Side-chain replacements in a nanobody against a DUF3349 domain-containing protein

How can a binder cover a surface that is partly oily and partly charged? This site, on a DUF3349 domain-containing protein from Actinomycetes, posed that problem. Its main helix presented small alanines beside a tryptophan and a histidine, with arginine at one end and glutamate at the other, followed by a loop bearing proline and aspartates. Nonpolar groups like these favor close packing, whereas charges are costly to bury without a partner.

Target sequence: MPTVPALEPQWLRETLAQVRAAYPGGIPDGDLDVVLAALWEGCSDRNFALVVETLTGVDRHVAYGVHVVAAARTASRERQRVAWVHAALAEHGWDPDAP

Starting nanobody sequence: DVQLQESGGGLVQAGGSLRLSCAASGSVSNIPIMGWWRQAPGKEREFVARITPGGGTKLADSVKGRFTISIDSAENTLALQMNRLKPEDTAVYYCFAYNFERYWGQGTQVTVSS

The two are predicted to dock like this:
Amino acid sequence: MPTVPALEPQWLRETLAQVRAAYPGGIPDGDLDVVLAALWEGCSDRNFALVVETLTGVDRHVAYGVHVVAAARTASRERQRVAWVHAALAEHGWDPDAP
Amino acid sequence: DVQLQESGGGLVQAGGSLRLSCAASGSVSNIPIMGWWRQAPGKEREFVARITPGGGTKLADSVKGRFTISIDSAENTLALQMNRLKPEDTAVYYCFAYNFERYWGQGTQVTVSS
């Protein structure tokens, strides 16, 4: 991993902008796991780790090992809450039918 | 479970218009995402449009500027207004709802003749 962060891919910048627009005051306490689960469903595990690193500051290699499993579990357990996060993101340009 | 029933399909000449409706069990304002997909013979189902209760919409590039998606809260229906129809719009149109899962209607046939 380089000592200087690589340039963010456009998909990541767009996704983060959509999250910030959907949650202009920040993601509420207790909703981070559901927001991450919603974002996990649209990403490969590697790309999801980048999302976690950018949103939380957790190192992407730790995120890959821990947060991927947690996101998958949350997505299964919290399907309706995840669907409402998808709707909130969609109001700001997120495409729920894209991988 | 969400039950969905489409109506309004039919035969129309190219350049014409149709309005599809989708009735849902339960309140459409409590369904996070609703929309339309279509499937032409021998092809995979393709995205047409979706809408959220807050009014955020997305349309496929192939229908942008010609189709409009809306929710009628008073009638508890999702609608698709289809204008300037082309023969390539011929398909079975499916209403969908995204809640716990993706739920689909049985489809309504739209046929656009040259």

All structures and binding outcomes here were computed, not measured. Residues are numbered sequentially along each chain, not by an antibody scheme. Every replacement was made in the nanobody, mostly in its binding loops (CDR1, CDR2 and CDR3). Each candidate was built on the running best and compared with it, beginning with the starting design.

1. E101G removed a CDR3 glutamate that only grazed target R79. The variant was predicted to bind far more weakly than the running best. No reliable bound arrangement emerged. So faint a contact hardly explains the loss, though glycine may have loosened the loop while removing an attraction to the arginine.

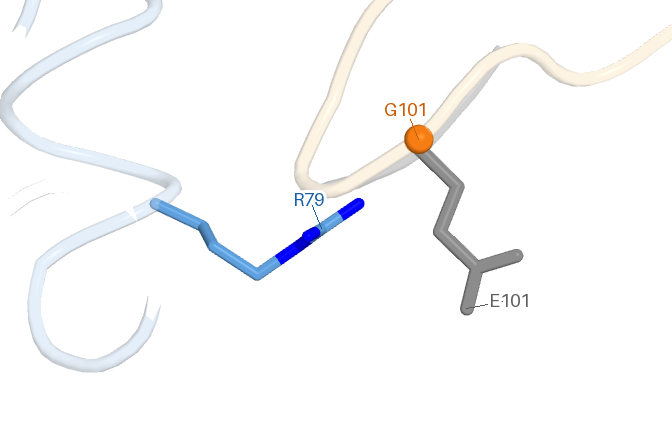
E101G near target R79, with the old side chain in gray, the new one in orange and the target's residues in blue. Here and below, any dashes link polar atoms that lie close in one sampled model; only those that persist from model to model count as bonds in the text.

2. G56V added a branched side chain in CDR2, where glycine had barely reached target E91. The binder's predicted hold on the target was stronger, and this candidate became the running best. V56 packed against E91, and binder R50 gained a hydrogen bond to the backbone of target A90. Binder G54 lost its backbone hydrogen bond to E91, and binder F100 its packing on target Q80. Valine probably paid for these losses by covering the glutamate's nonpolar stem.

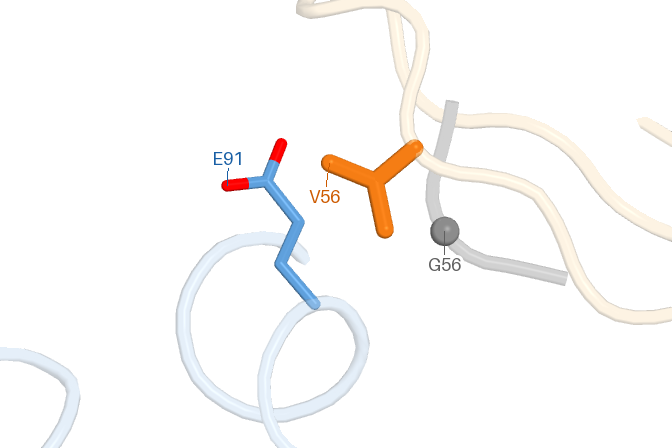
G56V beside target E91.

3. Y98L replaced a CDR3 tyrosine that packed on target A83 and H86 and hydrogen-bonded to H86. Relative to the running best, Y98L was expected to bind far worse. The complex could not be modelled with confidence. Leucine is hydrophobic but has neither a flat ring nor a hydroxyl, so it probably could not do both of tyrosine's jobs.

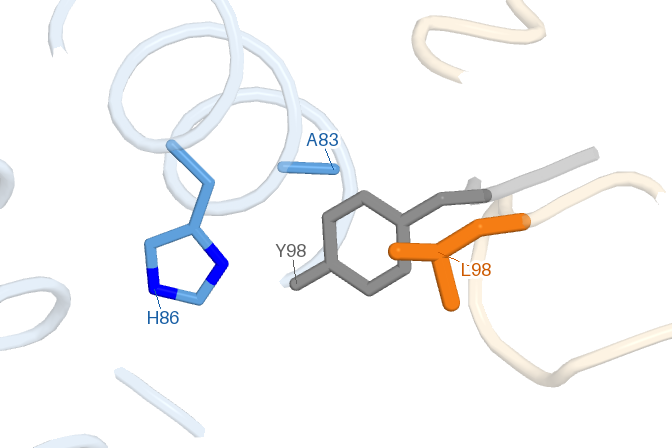
Y98L with target A83 and H86.

4. T52K changed a CDR2 threonine that both packed on and hydrogen-bonded to target E91. It left the nanobody a much weaker predicted binder, with no dependable placement on the target. Lysine opposite glutamate looks attractive on paper, but its long chain may have overshot a partner that the short threonine already reached.

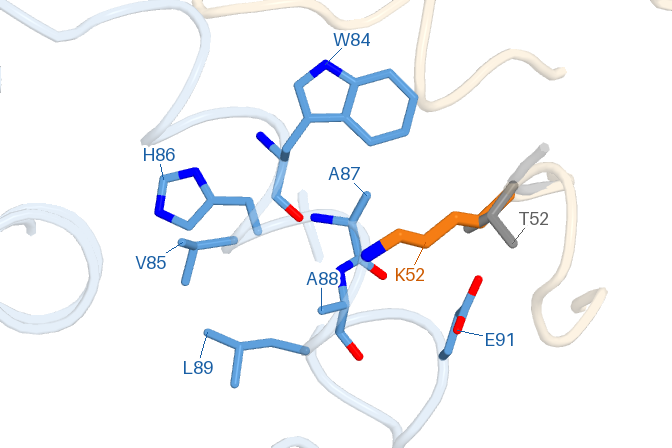
T52K, laid onto the earlier pose, near target W84, A87, A88 and E91.

5. S29D put a negative charge in CDR1, where serine brushed target W84. Under S29D, the modelled interface became far weaker. D29 made no lasting target contact, although binder N30 now packed on W84 and binder G54 regained its backbone hydrogen bond to target E91. These contacts do not explain the decline; an unpaired charge or an altered loop shape might.

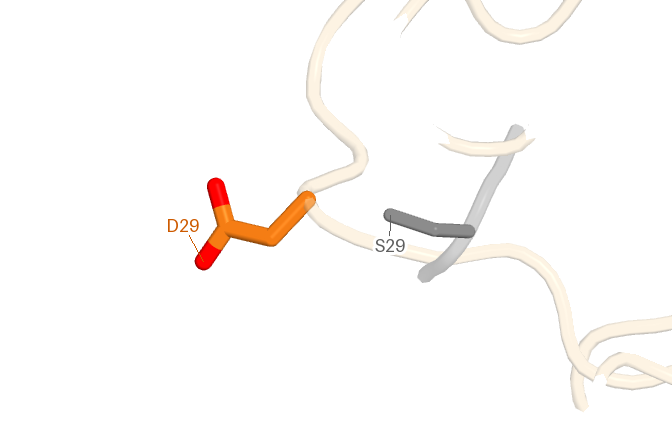
S29D, with no target residue close enough to be drawn.

6. P32K replaced the CDR1 proline that lay against target A83 and W84. This variant's computed binding was far weaker than that of the running best. It settled into no convincing position. A compact, rigid ring suits an alanine and tryptophan surface, and lysine probably sacrificed that fit while bringing charge to a nonpolar patch.

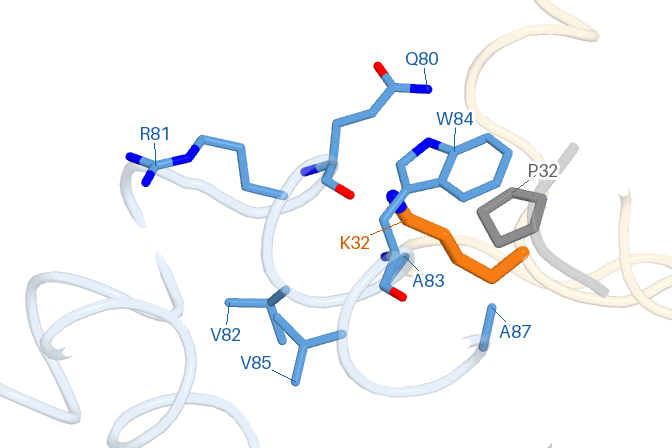
P32K, laid onto the earlier pose, near target Q80, A83, W84 and A87.

7. F100S shrank a CDR3 phenylalanine that packed on target R79. Set against the running best, the variant was predicted to bind more tightly, and it was carried forward alongside G56V. Serine still packed on R79, so the ring was dispensable for that contact. The contacts alone do not account for the gain, but a small polar residue may have suited this charged end of the helix better.

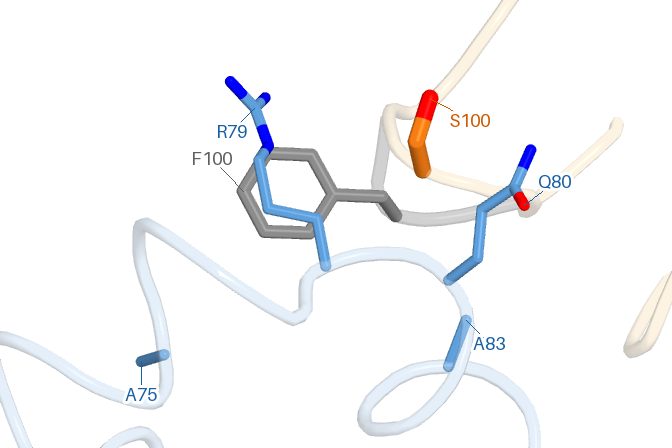
F100S with target A75, R79, Q80 and A83.

8. Y98L was tried again, now with S100 in place; the tyrosine still packed on target A83 and H86 and hydrogen-bonded to the latter. The binder's predicted hold was much weaker. Again no trustworthy complex formed, suggesting that the nearby serine had not reduced the dependence on tyrosine.

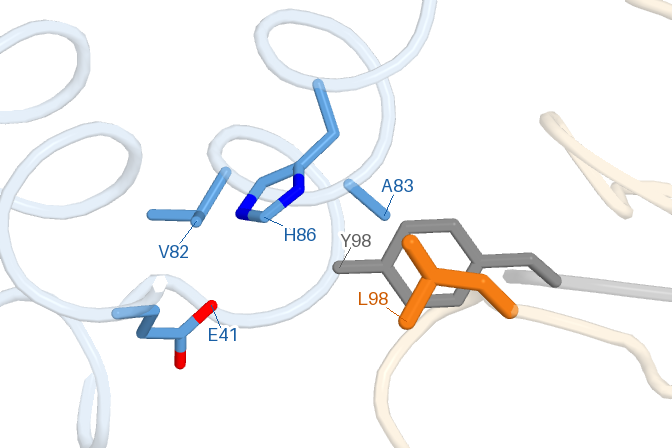
Y98L with target E41, V82, A83 and H86.

9. P32V/K58H/Y98V altered every CDR. Binder P32 had packed on target A83 and W84, K58 had skimmed target D95, and Y98 had held target A83 and H86. The combination was expected to bind far worse than the running best, and its docking was uncertain. Losing the tyrosine was a plausible cause given the leucine results, but no single replacement could be blamed.

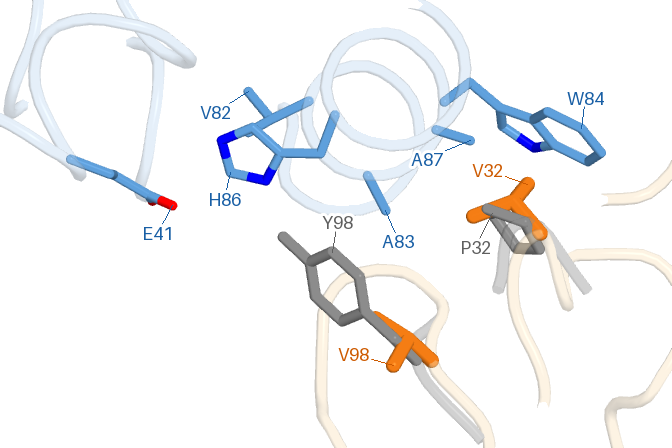
Y98V and P32V, laid onto the earlier pose, near target A83, W84, H86 and A87.

10. Y98M offered a flexible, sulfur-containing chain in place of the tyrosine bound to target A83 and H86. This left a far weaker binder in the prediction, without a well-defined bound position. Methionine, like leucine and valine, lacks both ring and hydroxyl. Hydrophobicity alone seemed insufficient, though these variants could not show which feature mattered more.

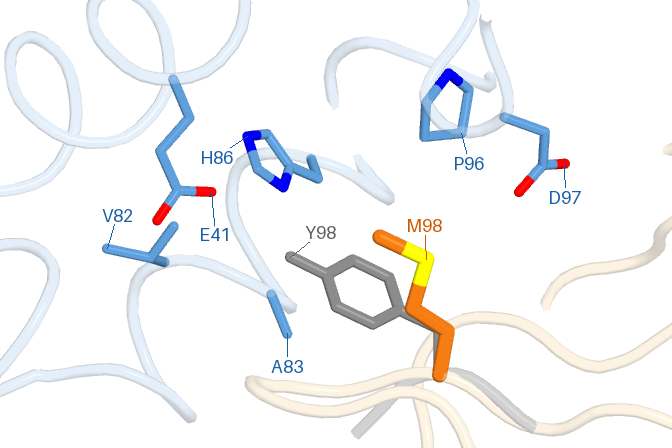
Y98M, laid onto the earlier pose, near target A83, H86, P96 and D97.

11. I33V trimmed one carbon from the CDR1 isoleucine that packed on target A87 and P96. The computed interface became far weaker, and the nanobody could not be placed reliably. Isoleucine had spanned the target's helix and the following loop, and valine may have been just too short to do so.

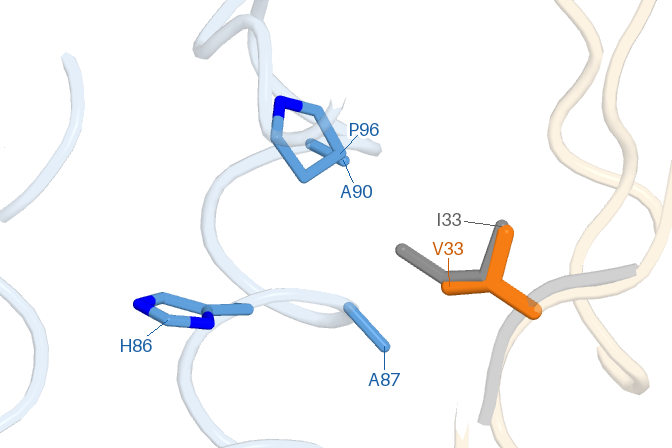
I33V, laid onto the earlier pose, near target H86, A87, A90 and P96.

12. I31F/F96W/E101P changed CDR1 and CDR3 together. Binder I31 had lightly touched target W84, F96 had no stable target contact, and E101 by now packed on target R79 and formed a salt bridge with it. This variant's predicted binding fell far below that of the running best. F31 still only grazed W84, while W96 and P101 made no persistent contact. The lost salt bridge was a likely contributor, consistent with E101G, although the larger rings or proline's backbone constraint could also have mattered.

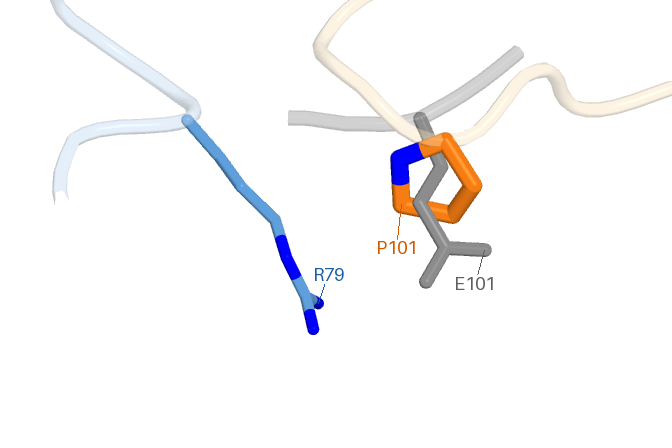
E101P near target R79.

13. V28I/P53A/N99A made one replacement in each CDR. Binder V28 had no steady contact, P53 packed on target W84, and N99 lay at the fringe of target R79, Q80 and A83. The variant was predicted to bind more tightly than the running best and took its place. Each new residue behaved much like its predecessor, and the gains appeared elsewhere: binder N30 and S100 formed backbone hydrogen bonds to target Q80, and binder R50 formed a salt bridge with target D97. The loops may have settled more favorably, but no replacement could be credited individually.

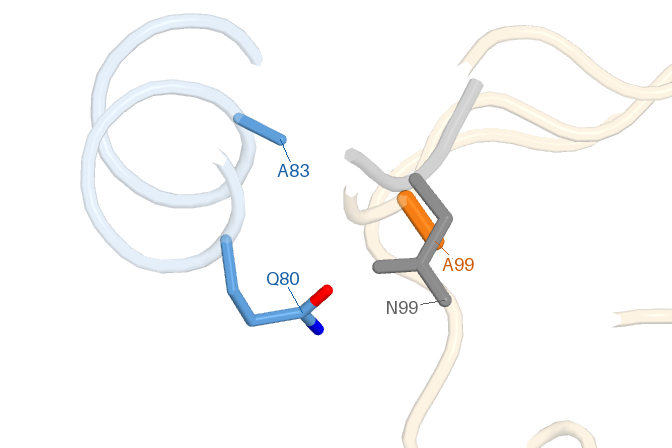
N99A with target Q80 and A83.

14. N30F put an aromatic ring in CDR1, where asparagine made a backbone hydrogen bond to target Q80. The binder's predicted hold was essentially unchanged, so the running best was kept. F30 lacked that bond and only brushed target W84, while binder S100 gained a backbone hydrogen bond to target R79. The changes may have roughly cancelled.

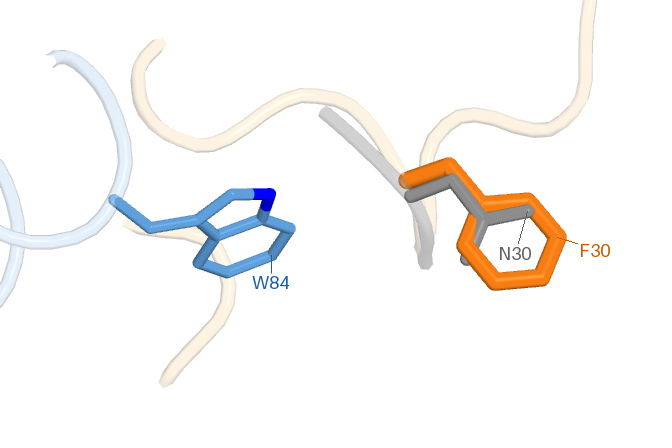
N30F near target W84.

15. A99D added a carboxylate in CDR3, where alanine lightly touched target R79, Q80 and A83. Relative to the running best, it was expected to bind far worse. D99 hydrogen-bonded to Q80, and the backbone of binder S100 to R79. However, binder N30 lost its bond to Q80, binder I33 its packing on target P96, and binder framework residue W37 its packing on target D97. Since neutral asparagine and alanine had both been accommodated, the charge may have shifted the binder, gaining local bonds at the expense of the wider fit.

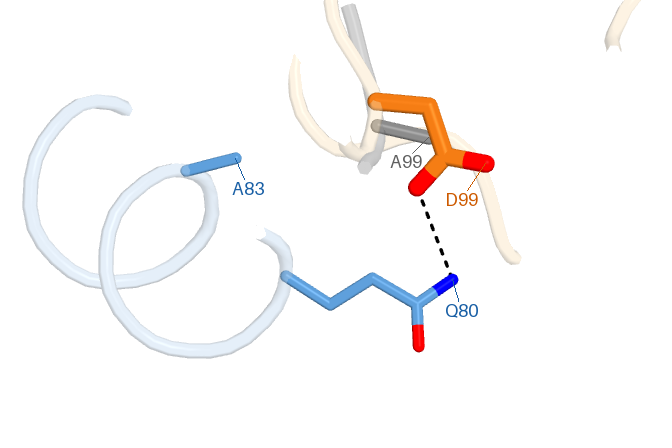
A99D with target Q80 and A83.

16. G54D replaced a CDR2 glycine that just touched target E91. It left the nanobody a far weaker predicted binder, with no credible docked arrangement. Aspartate probably repelled the glutamate, and the turn may also have needed glycine's backbone freedom.

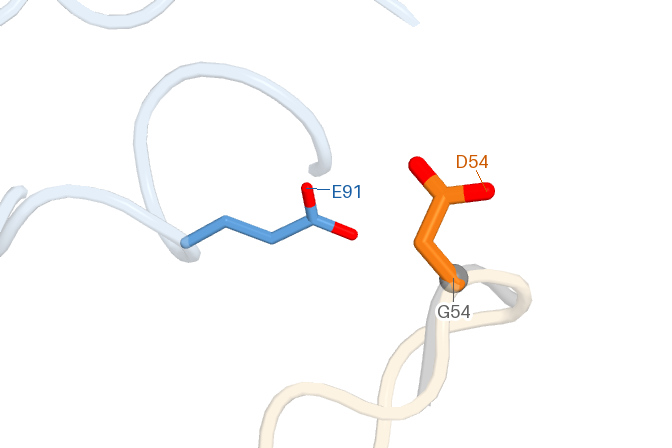
G54D, laid onto the earlier pose, near target E91.

17. R102T shortened a CDR3 arginine that hydrogen-bonded to the backbone of target P96. The modelled interface became much weaker, and no clear binding position was found. Threonine likely could not reach that backbone, and it offered no positive charge to the acidic loop.

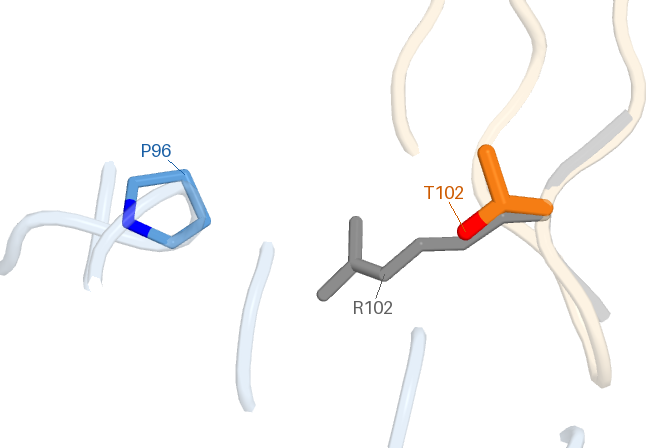
R102T, laid onto the earlier pose, near target P96.

18. R50K/S100T/R102E changed CDR2 and CDR3. Binder R50 had packed on target P96 and paired with target D97, S100 had made a backbone hydrogen bond to target Q80, and R102 had bonded to the P96 backbone. The variant's computed binding was far weaker than that of the running best, and its placement was unreliable. Reversing a charge near the acidic loop was a likely culprit, in line with R102T, but the effects could not be separated.

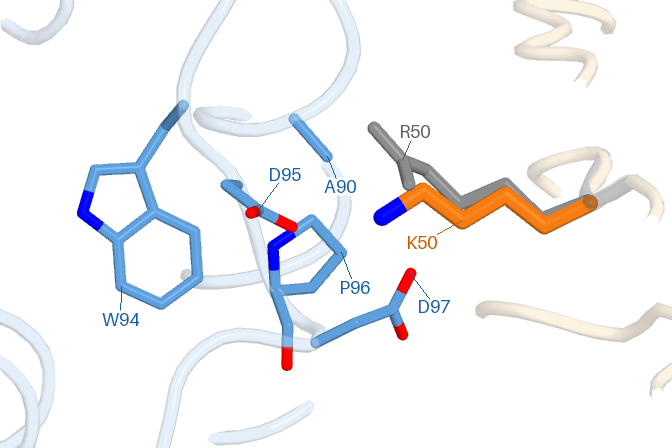
R50K, laid onto the earlier pose, near target A90, W94, D95, P96 and D97.

The best design overall was candidate 13, carrying V28I/P53A/G56V/N99A/F100S. It was predicted to bind far better than the starting nanobody, with a confidently modelled interface.

Final nanobody sequence: DVQLQESGGGLVQAGGSLRLSCAASGSISNIPIMGWWRQAPGKEREFVARITAGGVTKLADSVKGRFTISIDSAENTLALQMNRLKPEDTAVYYCFAYASERYWGQGTQVTVSS

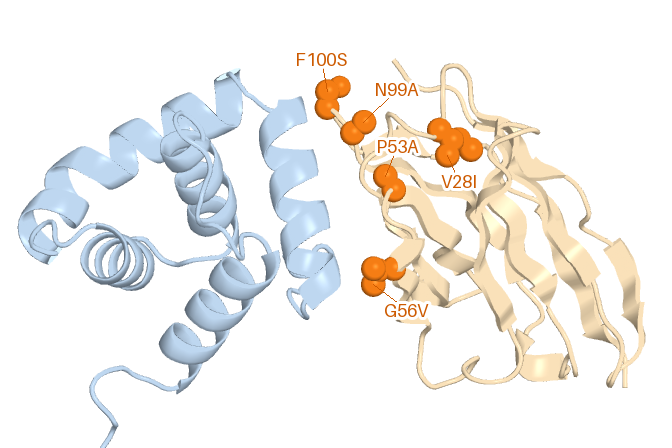
The whole final complex, with the target in pale blue, the binder in pale orange and side chains that differ from the start as orange spheres.

For this target, the predictions favored a closely fitted core on the helix: binder P32 against target A83 and W84, binder I33 spanning target A87 and P96, and binder Y98 supplying a ring and a hydrogen bond to target H86. Around target E91, they favored compact, uncharged binder residues, with threonine at 52, glycine at 54 and valine at 56. Near target R79 and Q80, they favored small neutral residues at binder positions 99 and 100, and E101 as a partner for the arginine. The target's P96 and D97 were best met by binder R50 and R102, supported by W37, although R50 was never changed alone and W37 not at all. Binder position 30 tolerated phenylalanine, and the best design met target W84 with alanine at 53.

The predictions argued against aliphatic substitutes for binder Y98, shortening I33, lysine at 32 or 52, aspartate at 29, 54 or 99, and removing the charge of E101 or R102. They favored keeping the existing core and charge pairs intact while making modest, neutral adjustments around them.